The binder covered a largely hydrophobic surface of a J domain-containing protein from Fusibacter: a helical face rich in aromatic side chains, with charged residues at one end and a loop at the other. All structures and outcomes here were computed, and no binding experiment supports them.

Target sequence: MNKMELVKKLRQLKKQEIAIRFNYRPRPEGMALVWDQFFSADQRSNQVAYPLTALIDMSHEDRKEVFICYFFAVYHQHYKENGLPLTQLFDPVHLEALGLVAPVTEAQIKKRFKDLAKVHHPDKGGNSSIFVEILEAYEKLKEKF

Starting minibinder, 63 residues: MTREEVKQLVLESSKEYFENSGFKNVTDESILVILDHIIDPLELMGIDDYDLIAAALLRYTNQ

Predicted complex (target, then binder):
Amino acid sequence: MNKMELVKKLRQLKKQEIAIRFNYRPRPEGMALVWDQFFSADQRSNQVAYPLTALIDMSHEDRKEVFICYFFAVYHQHYKENGLPLTQLFDPVHLEALGLVAPVTEAQIKKRFKDLAKVHHPDKGGNSSIFVEILEAYEKLKEKF
Amino acid sequence: MTREEVKQLVLESSKEYFENSGFKNVTDESILVILDHIIDPLELMGIDDYDLIAAALLRYTNQ
């Protein structure tokens, strides 16, 4: 994996952690990210568990293992802070189509769909293929309500 | 291994880890839900080798 692709991936993982732990809100002041313990986008940094140079030099399989451990640590921190989930599981493919990541509530899914529908509705000049994708995803998620 | 086999293996082998790591009200069901939340985004990233996922999770929980 080249450096540019890896840095882009690491930045995407950081955004995903923020979404998971802070429900798409800005990080609360003083709340550390697991990402900051694991990774750095600065090639000169060695103060993290997996410096950029180490990630570049790893095998593909070893790098996958690092990402598995990272997601475990993120959800571990989230549930340690918020308690264990009793929420119903939703299909992640359909959540992603709405720009959501688990854990989410029915209310959050409904609100997100409503906001997207306002923007993309064909009657308001929206892209009809985007609207169909959003509607299909919402109908699939709604099966679990 | 199947995804369900991975979840059962991690649950059985690492339940003490979850109980001792600051989680509140640990149950088998809650651990299985956590594992689904971890595995779901991995699959979306193209990480769907369940033998690798099991090995990584067991190593992380100090098996």

Binder helices 2 and 3 lay along target I68, F71, F72 and Y75. Binder helix 1 and the following loop reached target H76 and L84, while binder R59 formed a salt bridge with target E65. This design was the initial running best.

The first design combined F23P and M45R, and the predicted effect was strongly negative. Binder F23 had rested against target H76, Y79 and L84, and binder M45 against target L13, F67 and F71. The variant could not be placed reliably. Losing an aromatic ring or bringing charge into a nonpolar patch could each have been responsible.

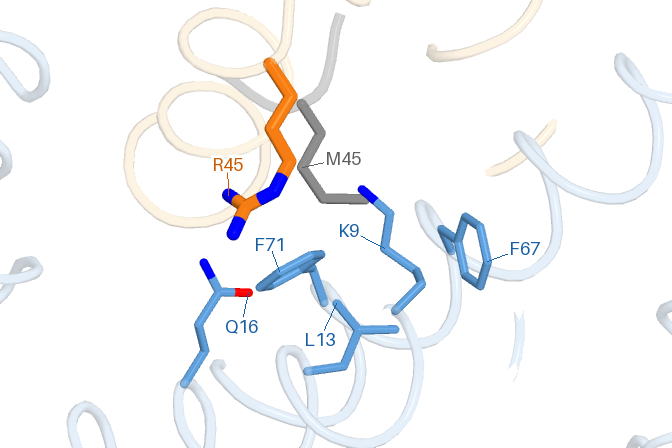
M45R is overlaid on the earlier pose, with the old side chain gray, the new one orange and target residues, including L13, F67 and F71, blue. Each close-up shows one of several predicted models, with close polar atoms joined by dashes; the description keeps to bonds found in a majority of the models.

L42S with I47L also had a large negative predicted effect. Binder L42 had covered target I68 and F71, beside binder I47 on target K64, F67 and I68. No dependable complex emerged. A small, polar serine probably covered this patch poorly, although the altered branching at binder position 47 may have contributed.

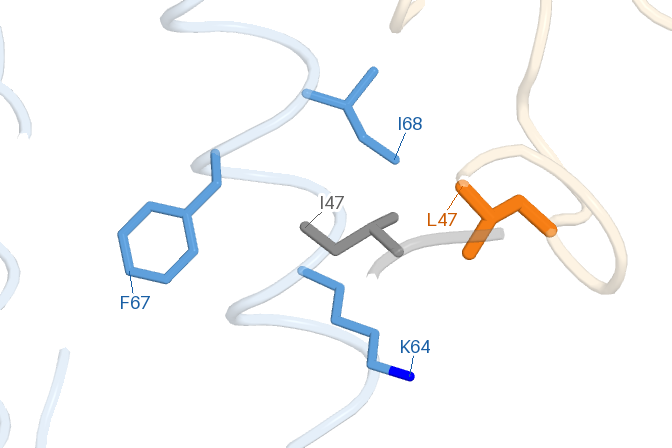
I47L is overlaid on the earlier pose beside target K64, F67 and I68.

For V33F alone, the predicted effect was negative. The phenylalanine kept valine's contact with target P85 and added target Y79, but binder I34 lost its contact with that proline. The bulky ring may have disturbed neighboring packing even as it reached further.

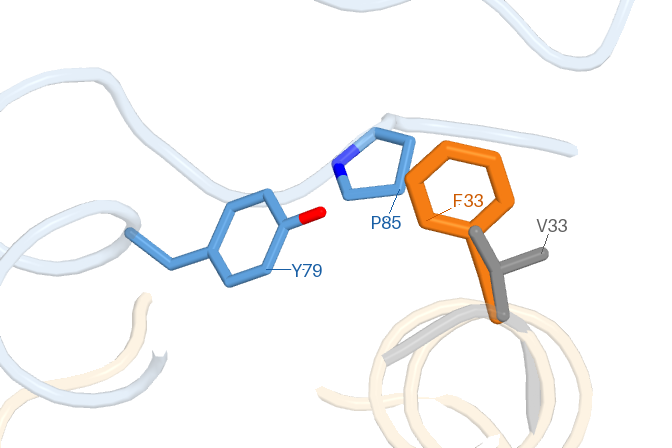
V33F appears near target Y79 and P85, with the old binder laid onto the new pose.

Pairing L44I with A56Q gave a negative predicted effect. Binder L44 had made no consistent target contact, whereas binder A56 sat against target E65 and I68. The variant's placement was uncertain. Crowding by the longer glutamine was a plausible cause, but the edits were not separated.

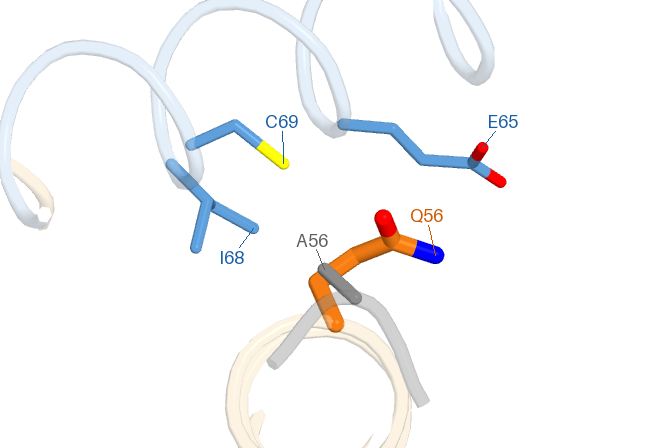
A56Q is shown with target E65, I68 and C69.

The next design introduced I38W and L52F, with a negative predicted effect. Binder I38 had nestled among target F71, F72 and Y75, and binder L52 against target E61, K64 and I68. No clear binding arrangement remained, suggesting that one or both rings fitted poorly where smaller aliphatic groups had been.

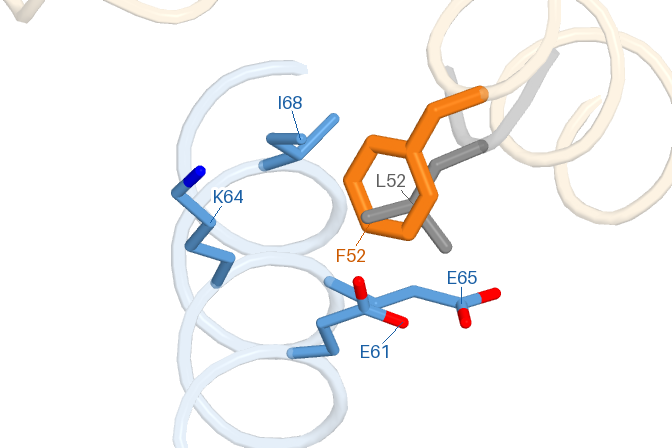
L52F is shown among target E61, K64, E65 and I68.

On its own, L42Q had a strongly negative predicted effect. Leucine's packing against target I68 and F71 gave way to an unresolved interface. This single edit pointed to a need for nonpolar character at binder position 42, where an amide would probably lose water without finding adequate hydrogen-bond partners.

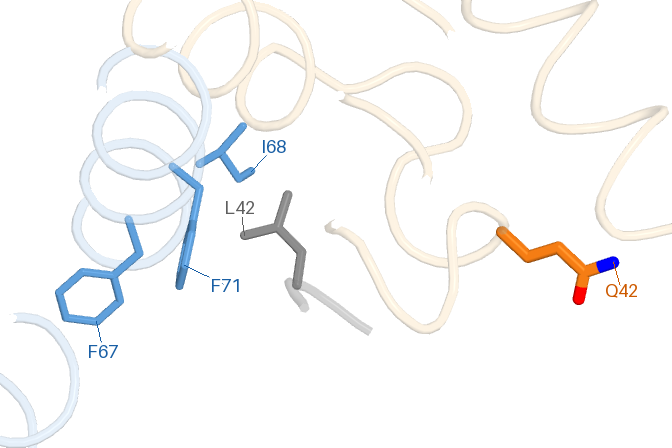
L42Q is overlaid on the earlier pose beside target F67, I68 and F71.

The predicted effect of H37V was negative. Binder H37 had touched target Y75 and P85 and hydrogen-bonded to target Y79. The variant had no trustworthy placement, but valine is shorter and its side chain cannot form that bond, which could explain the decline.

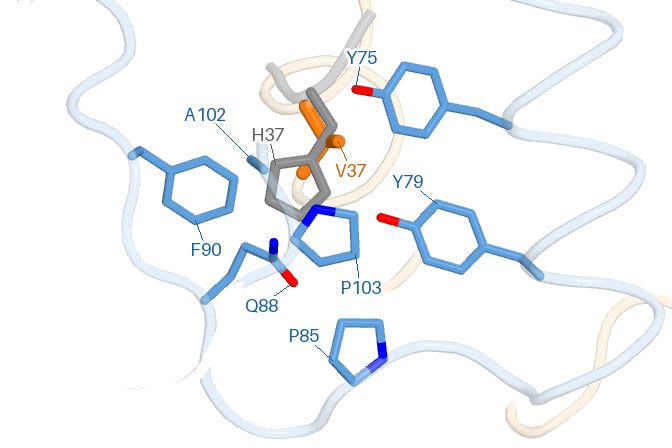
H37V is shown with nearby target residues, including Y75, Y79 and P85.

V33I and L57Y together had a positive predicted effect, and both entered the running best. Binder I33 kept valine's contact with target P85. Binder Y57 stayed on target F72 but exchanged target I68 for packing and a hydrogen bond with target H76. Elsewhere, binder K24 and N25 gained hydrogen bonds to the backbone of target L84, while binder Y17 and F18 left target F72. Neither edit could be credited alone.

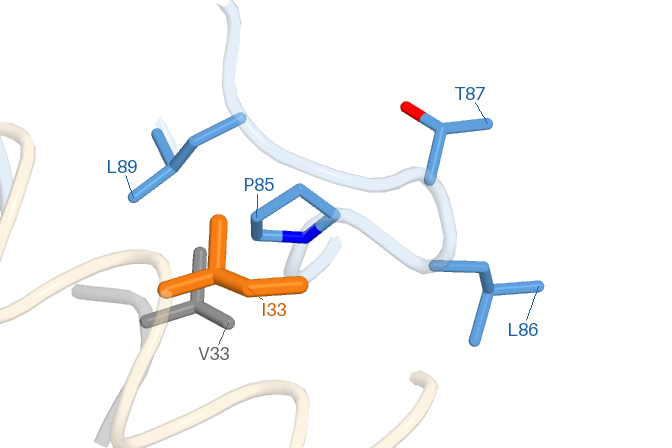
V33I is shown beside target P85, L86, T87 and L89.

On this new background, M45R with D49F produced a large negative predicted effect. Replacing binder D49 removed a like charge near target E61, yet the complex could not be modelled with confidence. Both designs containing M45R fared badly, consistent with arginine being unsuited to methionine's site by target L13 and F71, though neither isolated it.

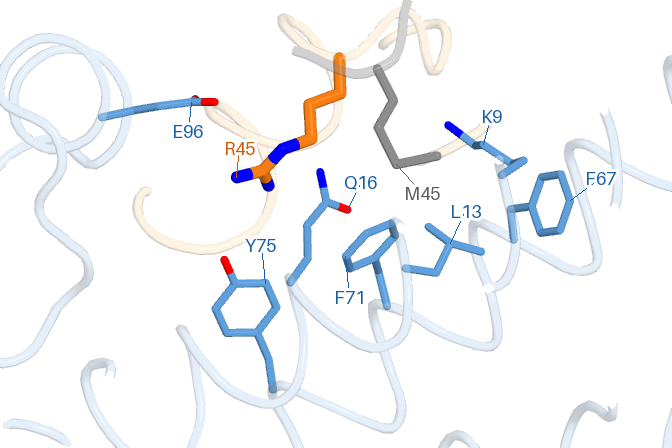
M45R is shown with target residues including K9, L13, F67 and F71.

For I33Q with R59K, the predicted effect was negative. Lysine preserved the salt bridge to target E65, but glutamine only grazed target P85, L86 and T87, where isoleucine had rested on the proline. Binder N25 also lost its hold on target L84. Looser contact with the target loop seemed the likelier explanation.

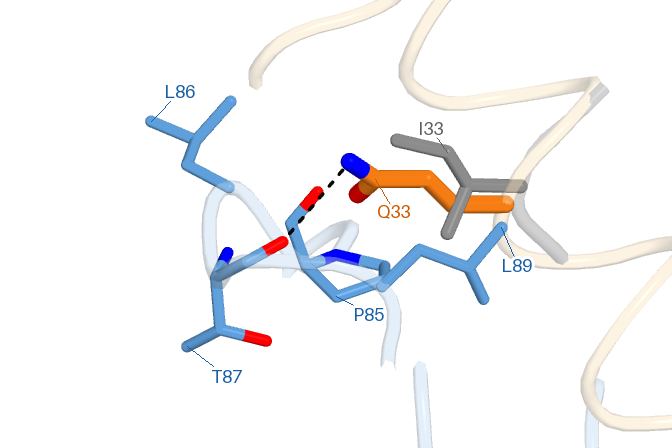
I33Q is shown beside target P85, L86, T87 and L89.

A56E had a negative predicted effect. Glutamate retained alanine's contacts with target E65 and I68 but placed two negative charges close together. Some contacts formed elsewhere, while binder K24 and N25 lost their hydrogen bonds to target L84. Repulsion or added bulk may have shifted the binder, and bulk would also fit the earlier A56Q design.

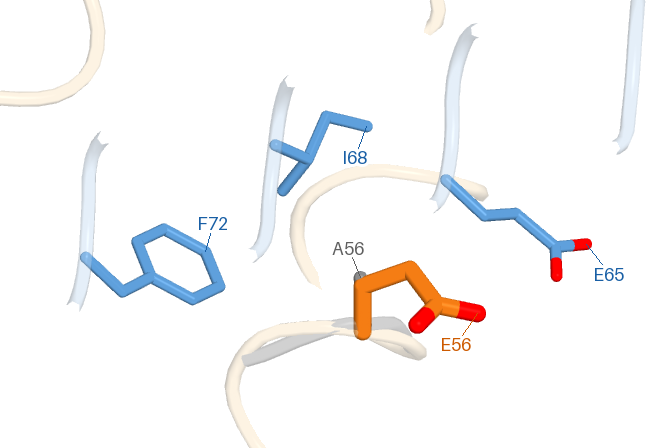
A56E appears near target E65, I68 and F72, with the old binder laid onto the new pose.

Combining I34V and P41S gave a positive predicted effect, and this design became the running best. Binder V34 stayed on target Y79 and touched target P85 in place of L84. Binder S41 kept proline's contacts with target F71 and Y75 and added a hydrogen bond to the tyrosine. That bond, or relief from a proline within helix 2, may have helped, although the valine's share was unknown.

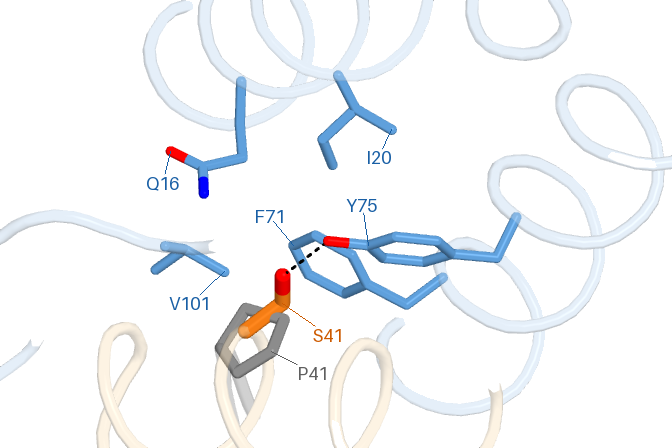
P41S is shown with target Q16, I20, F71, Y75 and V101.

With L42A, the predicted effect was negative. Leucine had spanned target I68 and F71, whereas alanine scarcely reached the latter, and binder S41 lost its packing against target Y75. Nonpolar character alone appeared insufficient without the length to fill this site.

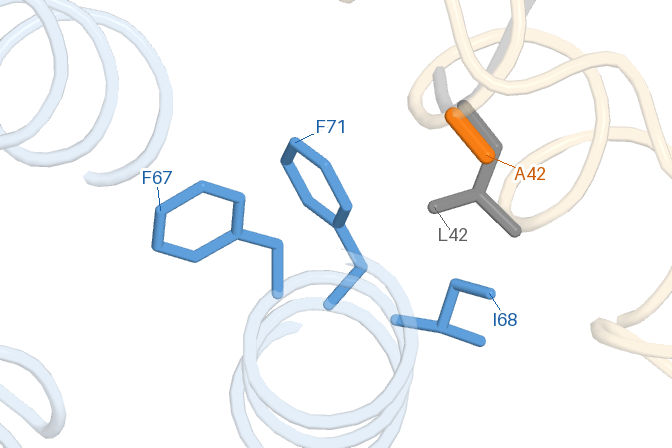
L42A is shown facing target F67, I68 and F71.

N25D and L42Y jointly had a negative predicted effect. Binder Y42 maintained contact with target I68 and F71 and hydrogen-bonded to the isoleucine's backbone. Binder D25, however, lost asparagine's bond to the backbone of target L84, plausibly because a carboxylate cannot donate one. Binder Y57 also parted from target H76. Either the weakened loop contact or tyrosine's bulk could have been responsible.

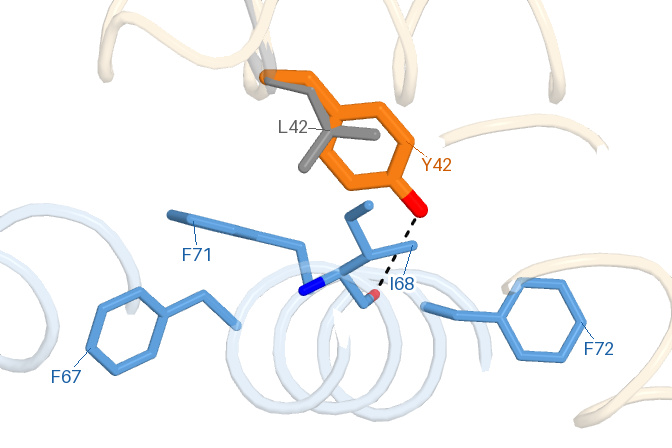
L42Y is shown among target F67, I68, F71 and F72.

Y57L restored the starting residue, with a positive predicted effect, and was carried into the running best. Leucine gave up the hydrogen bond and packing with target H76, kept target F72 and regained target I68. Binder Y17 and F18 also returned to target F72. Nonpolar packing around that ring apparently outweighed the lost bond. This hinted that V33I had driven the earlier paired gain, although the background had since changed.

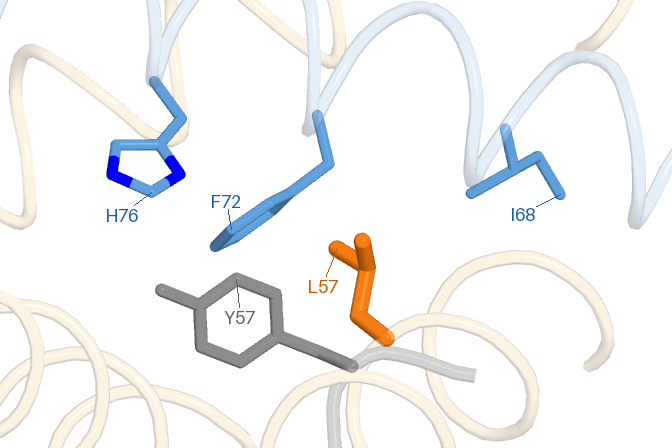
Y57L is shown beside target I68, F72 and H76.

The predicted effect of V34T with I53L was strongly negative. Binder T34 kept target Y79 but lost target P85, while binder L53 touched target I68 as isoleucine had. Binder F18 lost target H76 and L84, although binder K24 and N25 gained hydrogen bonds. Threonine's hydroxyl may have suited the site poorly, but the contacts did not explain the size of the decline.

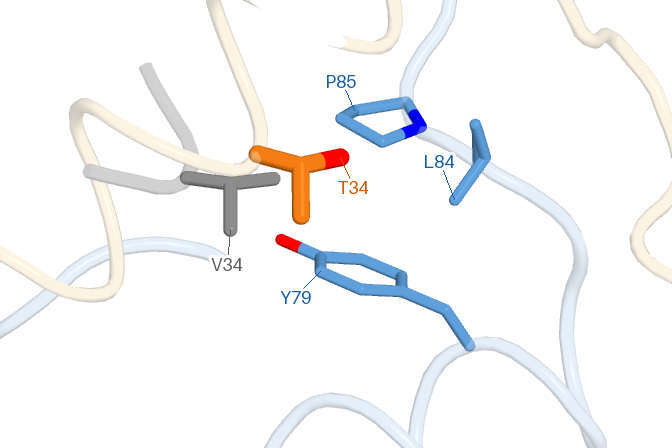
V34T is shown with target Y79, L84 and P85.

S30P with R59E had an essentially neutral predicted effect and was not retained. Proline settled against target L84 and P85, which serine had only brushed, while glutamate replaced the salt bridge to target E65 with a like-charge pairing. A packing gain may have offset an electrostatic cost, or both may have mattered little.

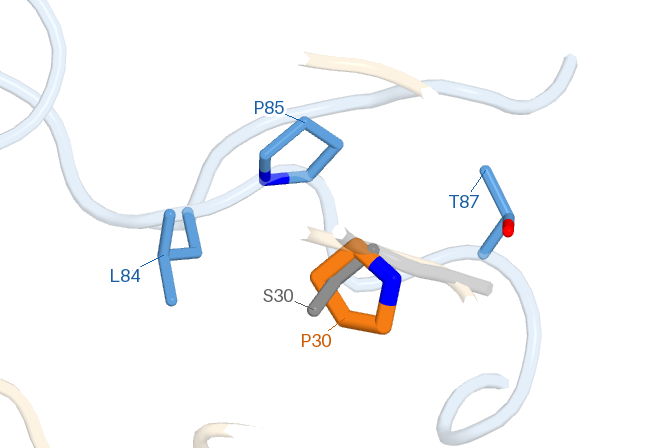
S30P is shown near target L84, P85 and T87.

For Y17L with Y60F, the predicted effect was negligible, leaving the running best unchanged. Binder L17 still met target F72 and H76, and binder F60 still met target C69 and F72. Neither tyrosine hydroxyl appeared necessary while the packing persisted.

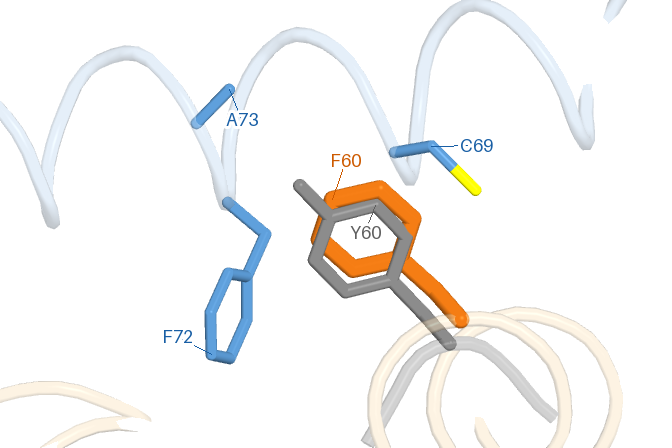
Y60F is shown beside target C69, F72 and A73.

S41D was about neutral in predicted effect and was not carried forward. Aspartate kept serine's contact with target F71 and hydrogen bond to target Y75, and added a bond to target Q16. Binder H37 meanwhile lost a backbone hydrogen bond with target Y75, so the changes may have balanced.

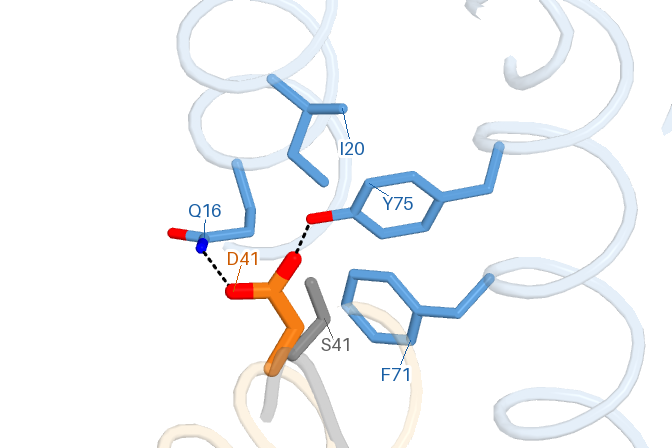
S41D is shown with target Q16, I20, F71 and Y75.

The best design overall carried V33I, I34V and P41S, with binder position 57 returned to leucine. Its predicted advantage over the start was large, and its interface was modelled with confidence.

Final sequence: MTREEVKQLVLESSKEYFENSGFKNVTDESILIVLDHIIDSLELMGIDDYDLIAAALLRYTNQ

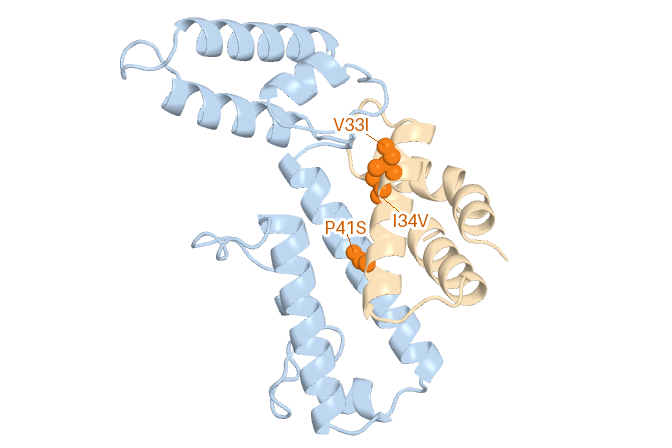
The final complex is shown with the target pale blue, the binder pale orange and side chains that differ from the start as orange spheres.

Against this target, the predictions favored closely fitted nonpolar side chains over target F67, I68, F71 and F72. The clearest case was leucine at binder position 42, where every design with a replacement fared worse. Leucine also outperformed tyrosine at binder position 57. Binder I38, M45, I47 and L52 extended this surface, and binder F23 covered target H76, Y79 and L84, although these were edited only in pairs. Near target Y79 and P85, the favored combination was binder I33 and V34, both modest branched side chains, with hydrogen-bonding H37. A small polar residue at binder position 41, serine or aspartate, suited target Y75, while binder positions 17 and 60 tolerated other hydrophobic groups.

The predictions argued against polar or undersized residues at binder position 42, phenylalanine at 33, valine at 37 and glutamate in place of the small alanine at 56. With less certainty, because the edits were paired, they also disfavored arginine at 45, polar residues at 33 and 34, and large rings at 38 and 52.